The surface we are looking at belongs to the phage gp6-like head-tail connector protein of Clostridium perfringens. It is mostly helical, with a phenylalanine, leucines, a valine and an isoleucine lying among serines, prolines and a few charged side chains. A 68-residue minibinder covers it with its second and third helices and the loop between them.

Here is the target: MISLEEVKSFLRLDDDLDDNYIETILIPSAIGFVTNYTGLSREQLEEKPELKSAMLLTCSMLYDNRDGMLSSQFRISPVLKSILDLHSIVTIA

And here is the starting binder: PSLATRRVLRFLRENPRPSAADFLRFANDAAEETGDDDEADTRLFARFLSLISHGDYDEVERIVDALS

Structure prediction before any mutation:
């Protein structure tokens, strides 16, 4: 799980103007995105420290596009995609 | 190597034990700033993140040296 302070540090924010937005929108959205992409449970995500970093990067992307979230131009960064692909559950059976 | 990869390698030489978050922010910024969407580059950065996240800085150093 990622915290408000971790997200603010990653975004390089020095004030508290967006704290409620981060807590109520960004963090839940980033967790949901990574969970849905990888298929991992919350417990599995908490066991993989690189995926906590991936959730922080997801928060950054969403934050940069917060006015454009209603836009059709949102796309996942290639670096984030490679991290998530590495950890995604592959269902063979 | 690509410009993004050269910047990432220089970062790791200058900061041999970065936090995972700091590394990821730098690598993503480097790729975006140079327009690098090459899968070989982004997979390398994902490997670095995994090694850093598990504290295997010796392996990171070996890879940086091999690519330098």
């Amino acid at each position: 799980m990622i915290s408000l302070e971790e997200v603010k540090s990653f975004l390089r924010l020095d004030d508290d103007l967006d704290d409620n937005y981060i807590e109520t929108i960004l963090i839940p959205s980033a967790i949901g995105f990574v969970t849905n992409y990888t298929g991992l449970s919350r417990e599995q995500l908490e066991e993989k420290p690189e995926l906590k970093s991936a959730m922080l990067l997801t928060c950054s992307m969403l934050y940069d596009n917060r006015d454009g979230m209603l836009s059709s131009q949102f796309r996942i960064s290639p670096v984030l995609k490679s991290i998530l692909d590495l950890h995604s559950i592959v269902t063979i059976a | 190597p690509s410009l993004a990869t050269r910047r990432v390698l220089r970062f790791l030489r200058e900061n041999p034990r970065p936090s995972a978050a700091d590394f990821l922010r730098f690598a993503n910024d480097a790729a975006e700033e140079t327009g690098d969407d090459d899968e070989a580059d982004t997979r390398l950065f994902a490997r670095f993140l995994s090694l850093i996240s598990h504290g295997d800085y010796d392996e990171v150093e070996r890879i940086v040296d091999a690519l330098s």

Whether binding goes up or down is a computational prediction throughout, as are the structures, and none of it has been checked by measurement. Each mutant is made from the best design so far, which we call the baseline, and is compared with it.

We begin on the binder's third helix with Leu49→Phe. The leucine rests against the target's Glu50, Ser53 and Ile83. With this replacement the modelled interaction gets much weaker. The binder no longer has a reliable placement, so there are no new contacts to inspect, but a rigid aromatic ring may be too bulky for this partly polar spot.

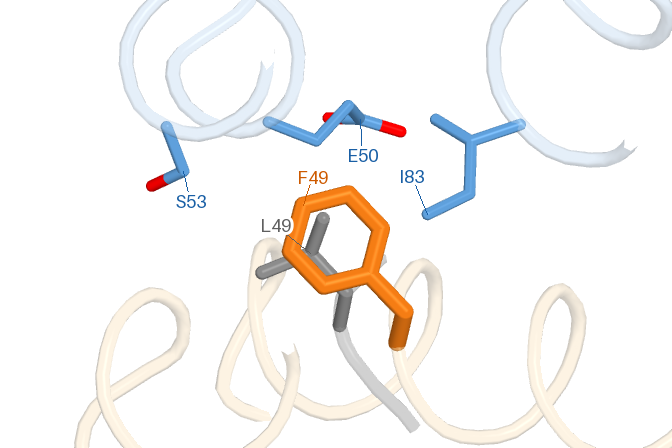
Leu49→Phe, with the old side chain in gray, the new one in orange, and the target's Glu50, Ser53 and Ile83 in blue. These views use one predicted model apiece and draw its polar contacts as dashes; some don't hold up in repeat predictions, and the text doesn't count them.

On the second helix, Ala20→Gln replaces a residue that only grazes the target's Ser53. The modelled interaction weakens sharply, and the mutant cannot be positioned with confidence. Perhaps the alanine makes so little contact because it is small, in a gap that would not take a long polar side chain.

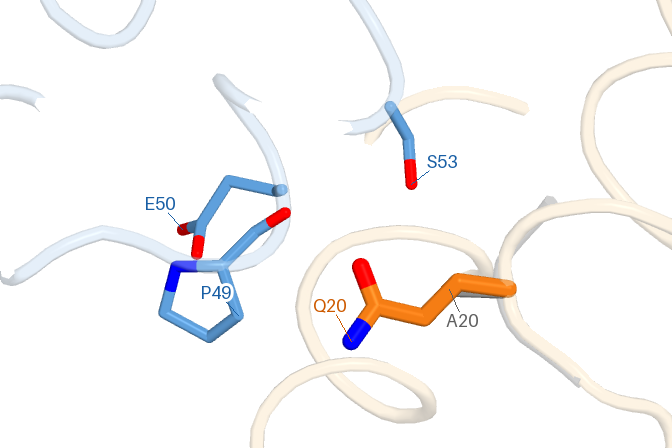
Ala20→Gln, laid onto the earlier design's pose, beside the target's Pro49, Glu50 and Ser53.

Ala46→Trp takes us back to the third helix, where the alanine's methyl group lies against the target's Ser82 and Ile83. The result is a far weaker modelled interaction, with no convincing bound arrangement. The helices probably approach too closely here to admit an indole ring.

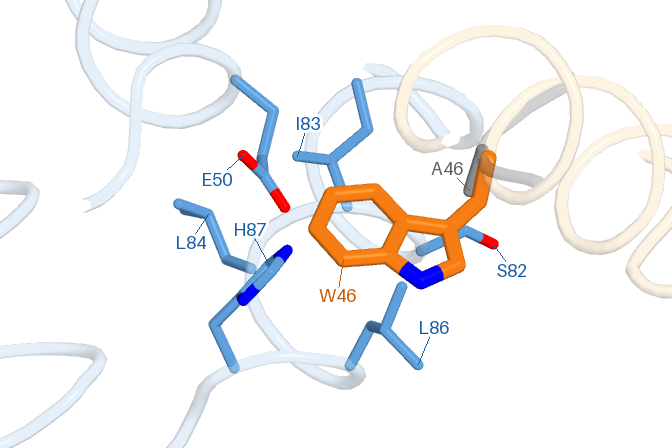
Ala46→Trp, overlaid on the earlier design's pose, with target residues including Ser82, Ile83, Leu86 and His87.

Now take two third-helix replacements together, Leu49→Asn and Ser50→Leu. The binder's Leu49 sits against the target's Glu50, Ser53 and Ile83, while its Ser50 hardly reaches that glutamate. The modelled interaction gets stronger, and this mutant becomes the baseline.

The new asparagine still touches the target's Ile83, and it hydrogen-bonds to the target's Ser53 and the backbone of Glu50. The new leucine leans on that same glutamate. Elsewhere, binder Phe45 now meets target Val79, and binder His54 hydrogen-bonds to target Glu50. An amide can satisfy polar groups that a leucine merely covers, which may explain the gain, although this mutant alone cannot divide the credit.

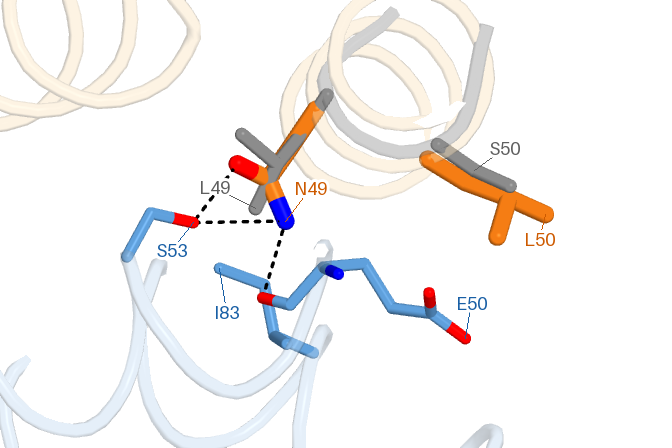
Leu49→Asn and Ser50→Leu, with the target's Glu50, Ser53 and Ile83.

Asn28→His changes a second-helix residue that touches the target's Leu57 and hydrogen-bonds to Ser77, in a target loop. The modelled interaction stays about the same, so the baseline keeps its asparagine. Histidine makes the same contacts, presumably because a ring nitrogen can stand in for the amide.

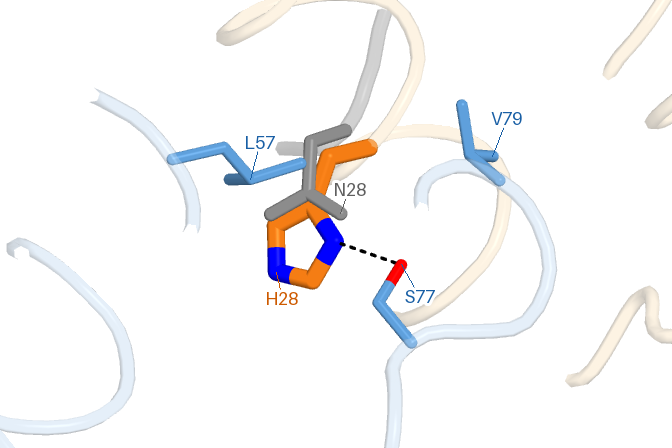
Asn28→His near the target's Leu57, Ser77 and Val79.

In the binder's loop, Asp36→Asn removes the charge from a residue that has no consistent contact with the target. Here the modelled interaction gets weaker. The asparagine just brushes the target's Pro78, and the contacts do not explain the loss.

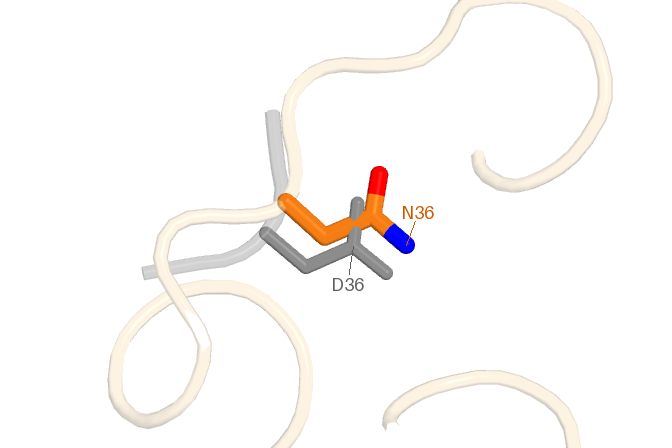
Asp36→Asn, with no target residue close enough to be drawn.

The next mutant combines Thr42→Ser and Leu50→Ile, both on the third helix. The threonine fits against the target's Pro78 and Val79 and hydrogen-bonds to its Ser82, while the leucine lies on target Glu50. Together they weaken the modelled interaction. The isoleucine still reaches the glutamate, but the serine keeps only Pro78, and the binder's Asp37 loses touch with that proline. Threonine's missing methyl group is a plausible cause, though neither replacement is tested alone.

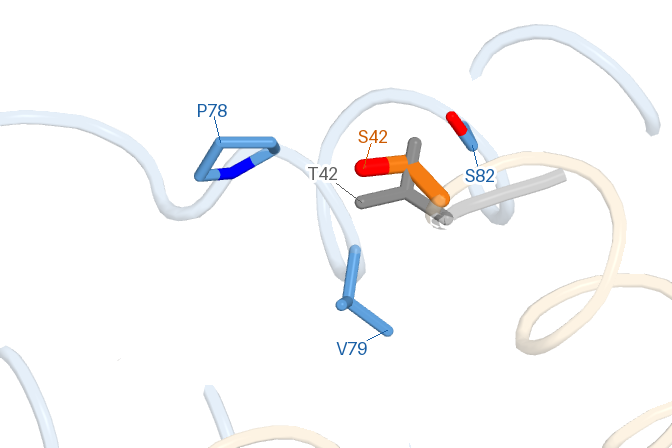
Thr42→Ser facing the target's Pro78, Val79 and Ser82.

With Asn28→Asp, we keep the shape of the side chain that meets the target's Leu57 and Ser77 but give it a negative charge. The modelled interaction becomes much weaker, and no dependable complex emerges. Since histidine is tolerated, the likely problem is either a charge beside the nonpolar leucine or the loss of a hydrogen-bond donor.

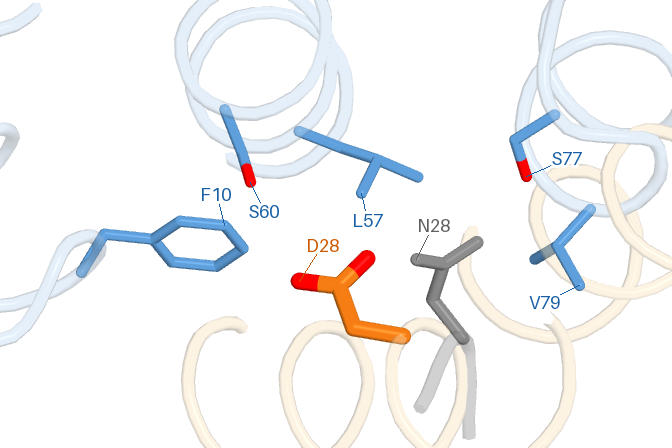
Asn28→Asp, placed on the earlier design's pose, with the target's Phe10, Leu57, Ser60, Ser77 and Val79.

Ala21→Met and Asp37→Tyr come as a pair. The alanine, on the second helix, touches the target's Phe10, and the aspartate, in the loop, touches the target's Pro78. This mutant's modelled interaction is far weaker. Both new side chains keep those partners, and binder Arg25 now presses against target Arg12. Bringing positive charges together could be costly, as could the added bulk or the lost aspartate, but we cannot separate these effects.

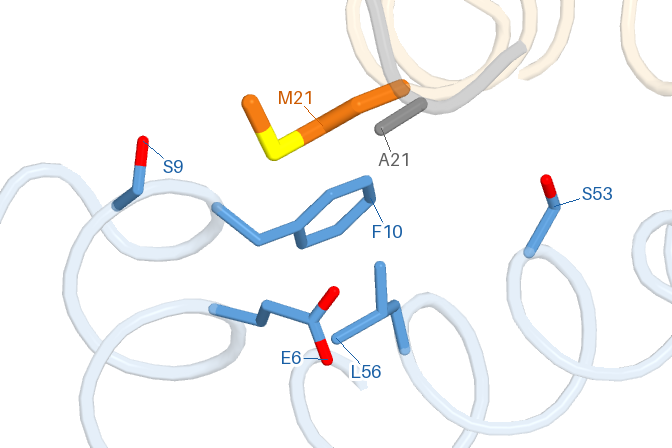
Ala21→Met among the target's Glu6, Ser9, Phe10, Ser53 and Leu56.

Asn49→Leu restores the original residue on the third helix while leaving the binder's Leu50 in place. The asparagine touches the target's Ile83 and hydrogen-bonds to its Ser53 and Glu50 backbone. The modelled interaction weakens greatly, and the binder's placement becomes uncertain. So Leu50 alone does not account for the earlier gain. In this baseline the asparagine matters, most likely through its hydrogen bonds.

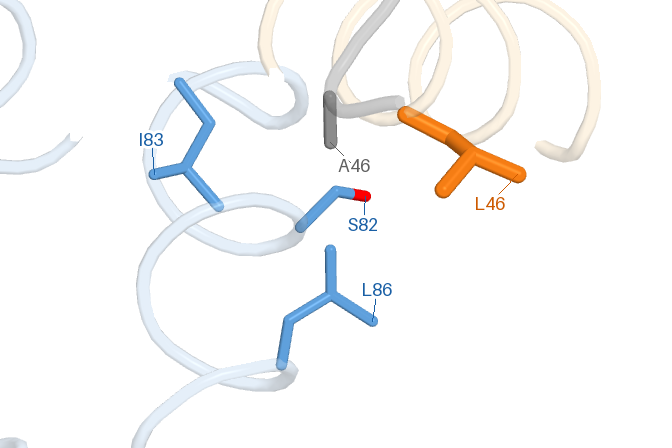
Ala46→Leu belongs to a separate mutant and is shown on the earlier design's pose with the target's Ser82, Ile83 and Leu86.

That separate mutant, which precedes Asn49→Leu in the run and shares its baseline, pairs Ala46→Leu with Ser53→Ile on the binder's third helix. The alanine contacts the target's Ser82 and Ile83, and the serine contacts the target's Pro49 and Glu50. We get a much weaker modelled interaction, without a trustworthy bound position. Crowding at binder position 46 would agree with the tryptophan result, but the isoleucine may also contribute. Neither this pair nor Asn49→Leu is carried forward.

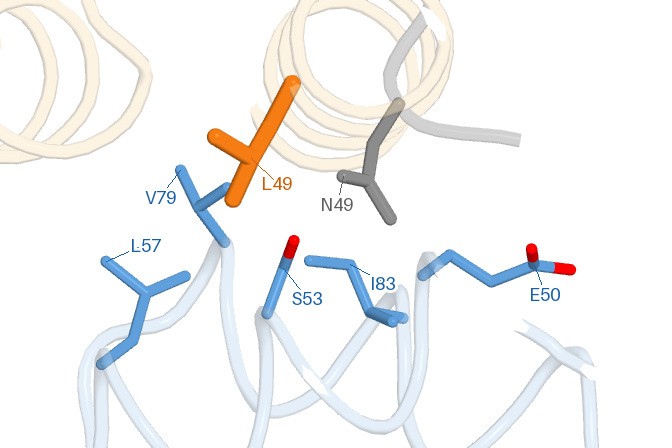
Asn49→Leu with the target's Glu50, Ser53, Leu57, Val79 and Ile83.

Ala21→Ile changes, on its own, the second-helix alanine that lies against the target's Phe10. The modelled interaction comes out weaker. Isoleucine keeps that contact and reaches target Leu56, but its neighbours rearrange. Binder Leu24 gains target Phe10 and loses Ile83, and binder Phe45 leaves target Val79. Like charges also approach, binder Arg25 against target Arg12 and binder Glu39 near target Asp85. The branched side chain seems to shift the binder into a poorer fit.

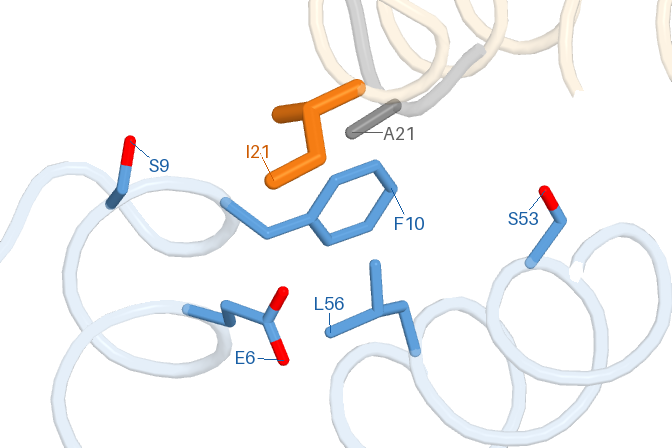
Ala21→Ile beside the target's Glu6, Ser9, Phe10, Ser53 and Leu56.

One turn along that helix, Leu24→Ile moves the branch point of a side chain that rests on the target's Ser53, Leu57 and Ile83. The modelled interaction strengthens, and the replacement joins Asn49 and Leu50 in the baseline. Isoleucine keeps those partners and adds the target's Phe10 and Val79. Its shape appears to suit this hydrophobic patch well enough to outweigh the contacts lost between binder Phe45 and target Val79, and between binder Asn49 and target Ile83.

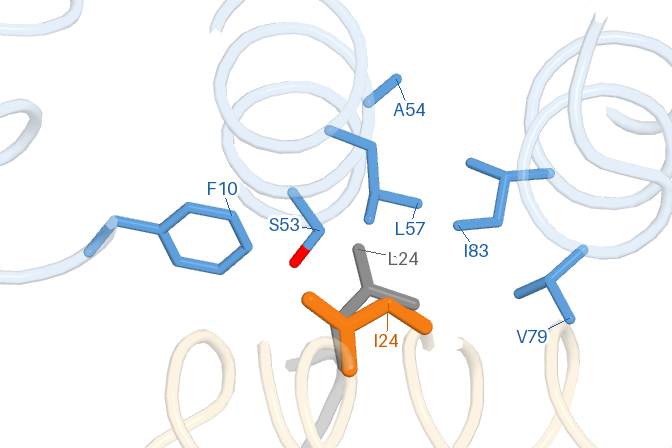
Leu24→Ile with the target's Phe10, Ser53, Ala54, Leu57, Val79 and Ile83.

Asn28→Trp returns us to the second-helix residue that touches target Leu57 and hydrogen-bonds to target Ser77. The modelled interaction gets much weaker. Yet tryptophan preserves both contacts, and binder Asp29 gains a salt bridge to target Arg12, while binder Asp37 comes away from target Pro78. The contacts hardly explain so large a loss, though the big ring may disturb the binder's seating in a way that histidine does not.

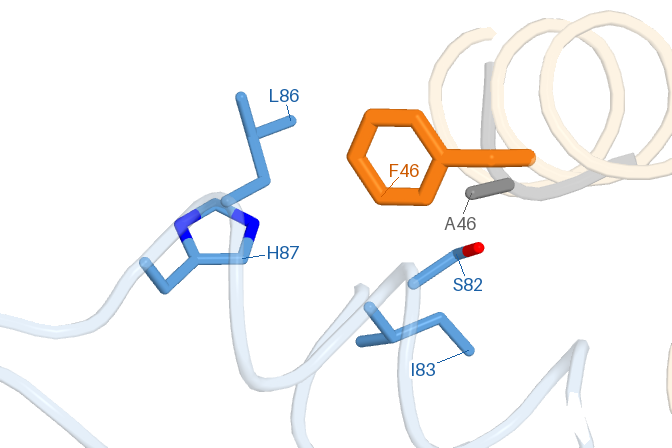
Asn28→Trp near the target's Leu57, Ser60, Met61, Asp64, Ser77 and Val79.

On the third helix, Leu50→Phe replaces the side chain lying over the target's Glu50. The modelled interaction is essentially unchanged, and leucine stays in the baseline. The ring touches the same glutamate, which suggests that there is room here but little to gain by filling it.

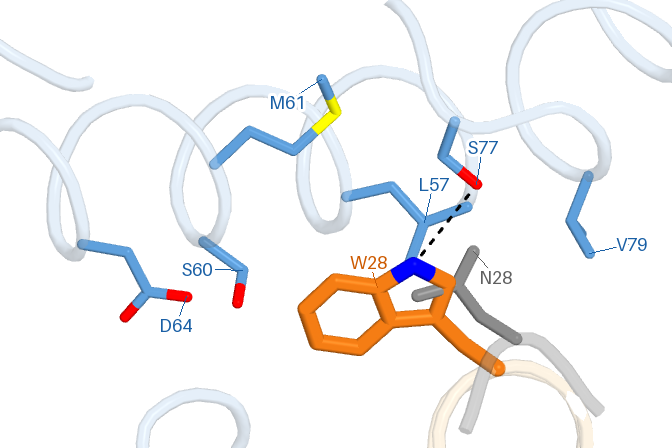
Leu50→Phe next to the target's Glu50.

Now consider Asp37→Phe in the loop together with Arg43→Ser on the third helix. The aspartate sits against the target's Pro78, and the arginine only skims the target's Ser82. The pair leaves the modelled interaction far weaker. The new residues make the same contacts as the old, so those offer no explanation. Both mutants with an aromatic ring at binder position 37 fare badly, hinting that the loop prefers aspartate, but each carries a second replacement.

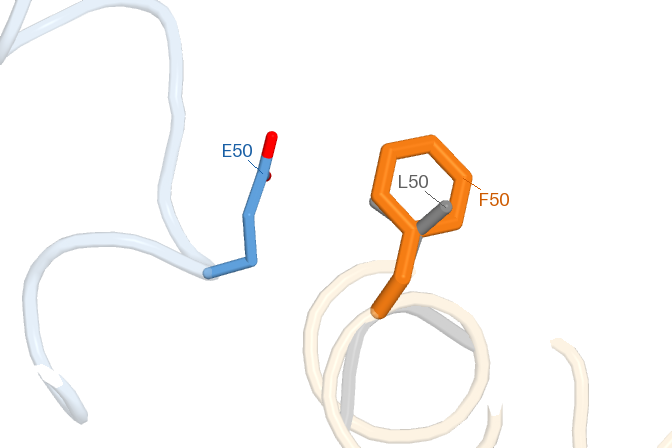
Asp37→Phe and Arg43→Ser aside, this close-up returns to Leu50→Phe and the target's Glu50.



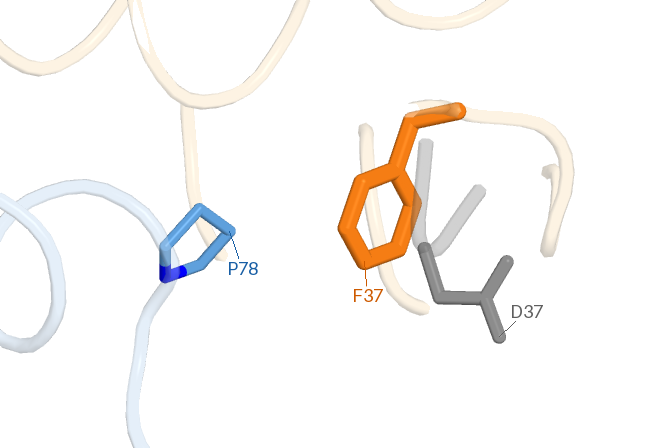
Asp37→Phe by the target's Pro78, with the old binder laid onto the new pose.

The best design overall therefore carries Leu24→Ile, Leu49→Asn and Ser50→Leu. Its modelled interaction is much stronger than that of the starting binder, and its interface is predicted with confidence.

Here is its sequence: PSLATRRVLRFLRENPRPSAADFIRFANDAAEETGDDDEADTRLFARFNLLISHGDYDEVERIVDALS

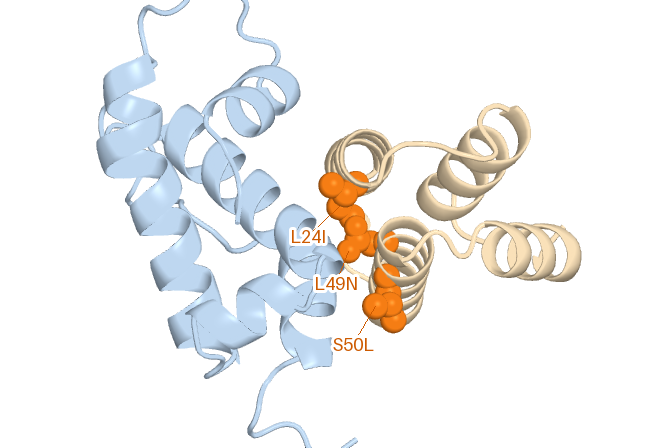
The whole final complex, with the target in pale blue, the binder in pale orange, and the side chains that differ from the start as orange spheres.

So what does this target want from a binder? The predictions favor a well-fitted hydrophobic side chain with polar partners around it. At binder position 24 that means isoleucine, spanning the target's Phe10, Leu57, Val79 and Ile83. At position 49 it means asparagine, hydrogen-bonding to the target's Ser53 and Glu50 backbone. Position 28 is best served by a modest, neutral hydrogen-bonding residue, asparagine or histidine, facing target Ser77, while position 50 takes leucine or phenylalanine about equally well. On the less direct evidence of paired replacements, the predictions also favor keeping the binder's Thr42 and Asp37 against target Pro78.

They favor leaving binder positions 20, 21 and 46 as alanine, since every mutant that enlarges one has a weaker modelled interaction. And they argue against aspartate or tryptophan at binder position 28, leucine or phenylalanine at 49, and neutralizing the binder's Asp36.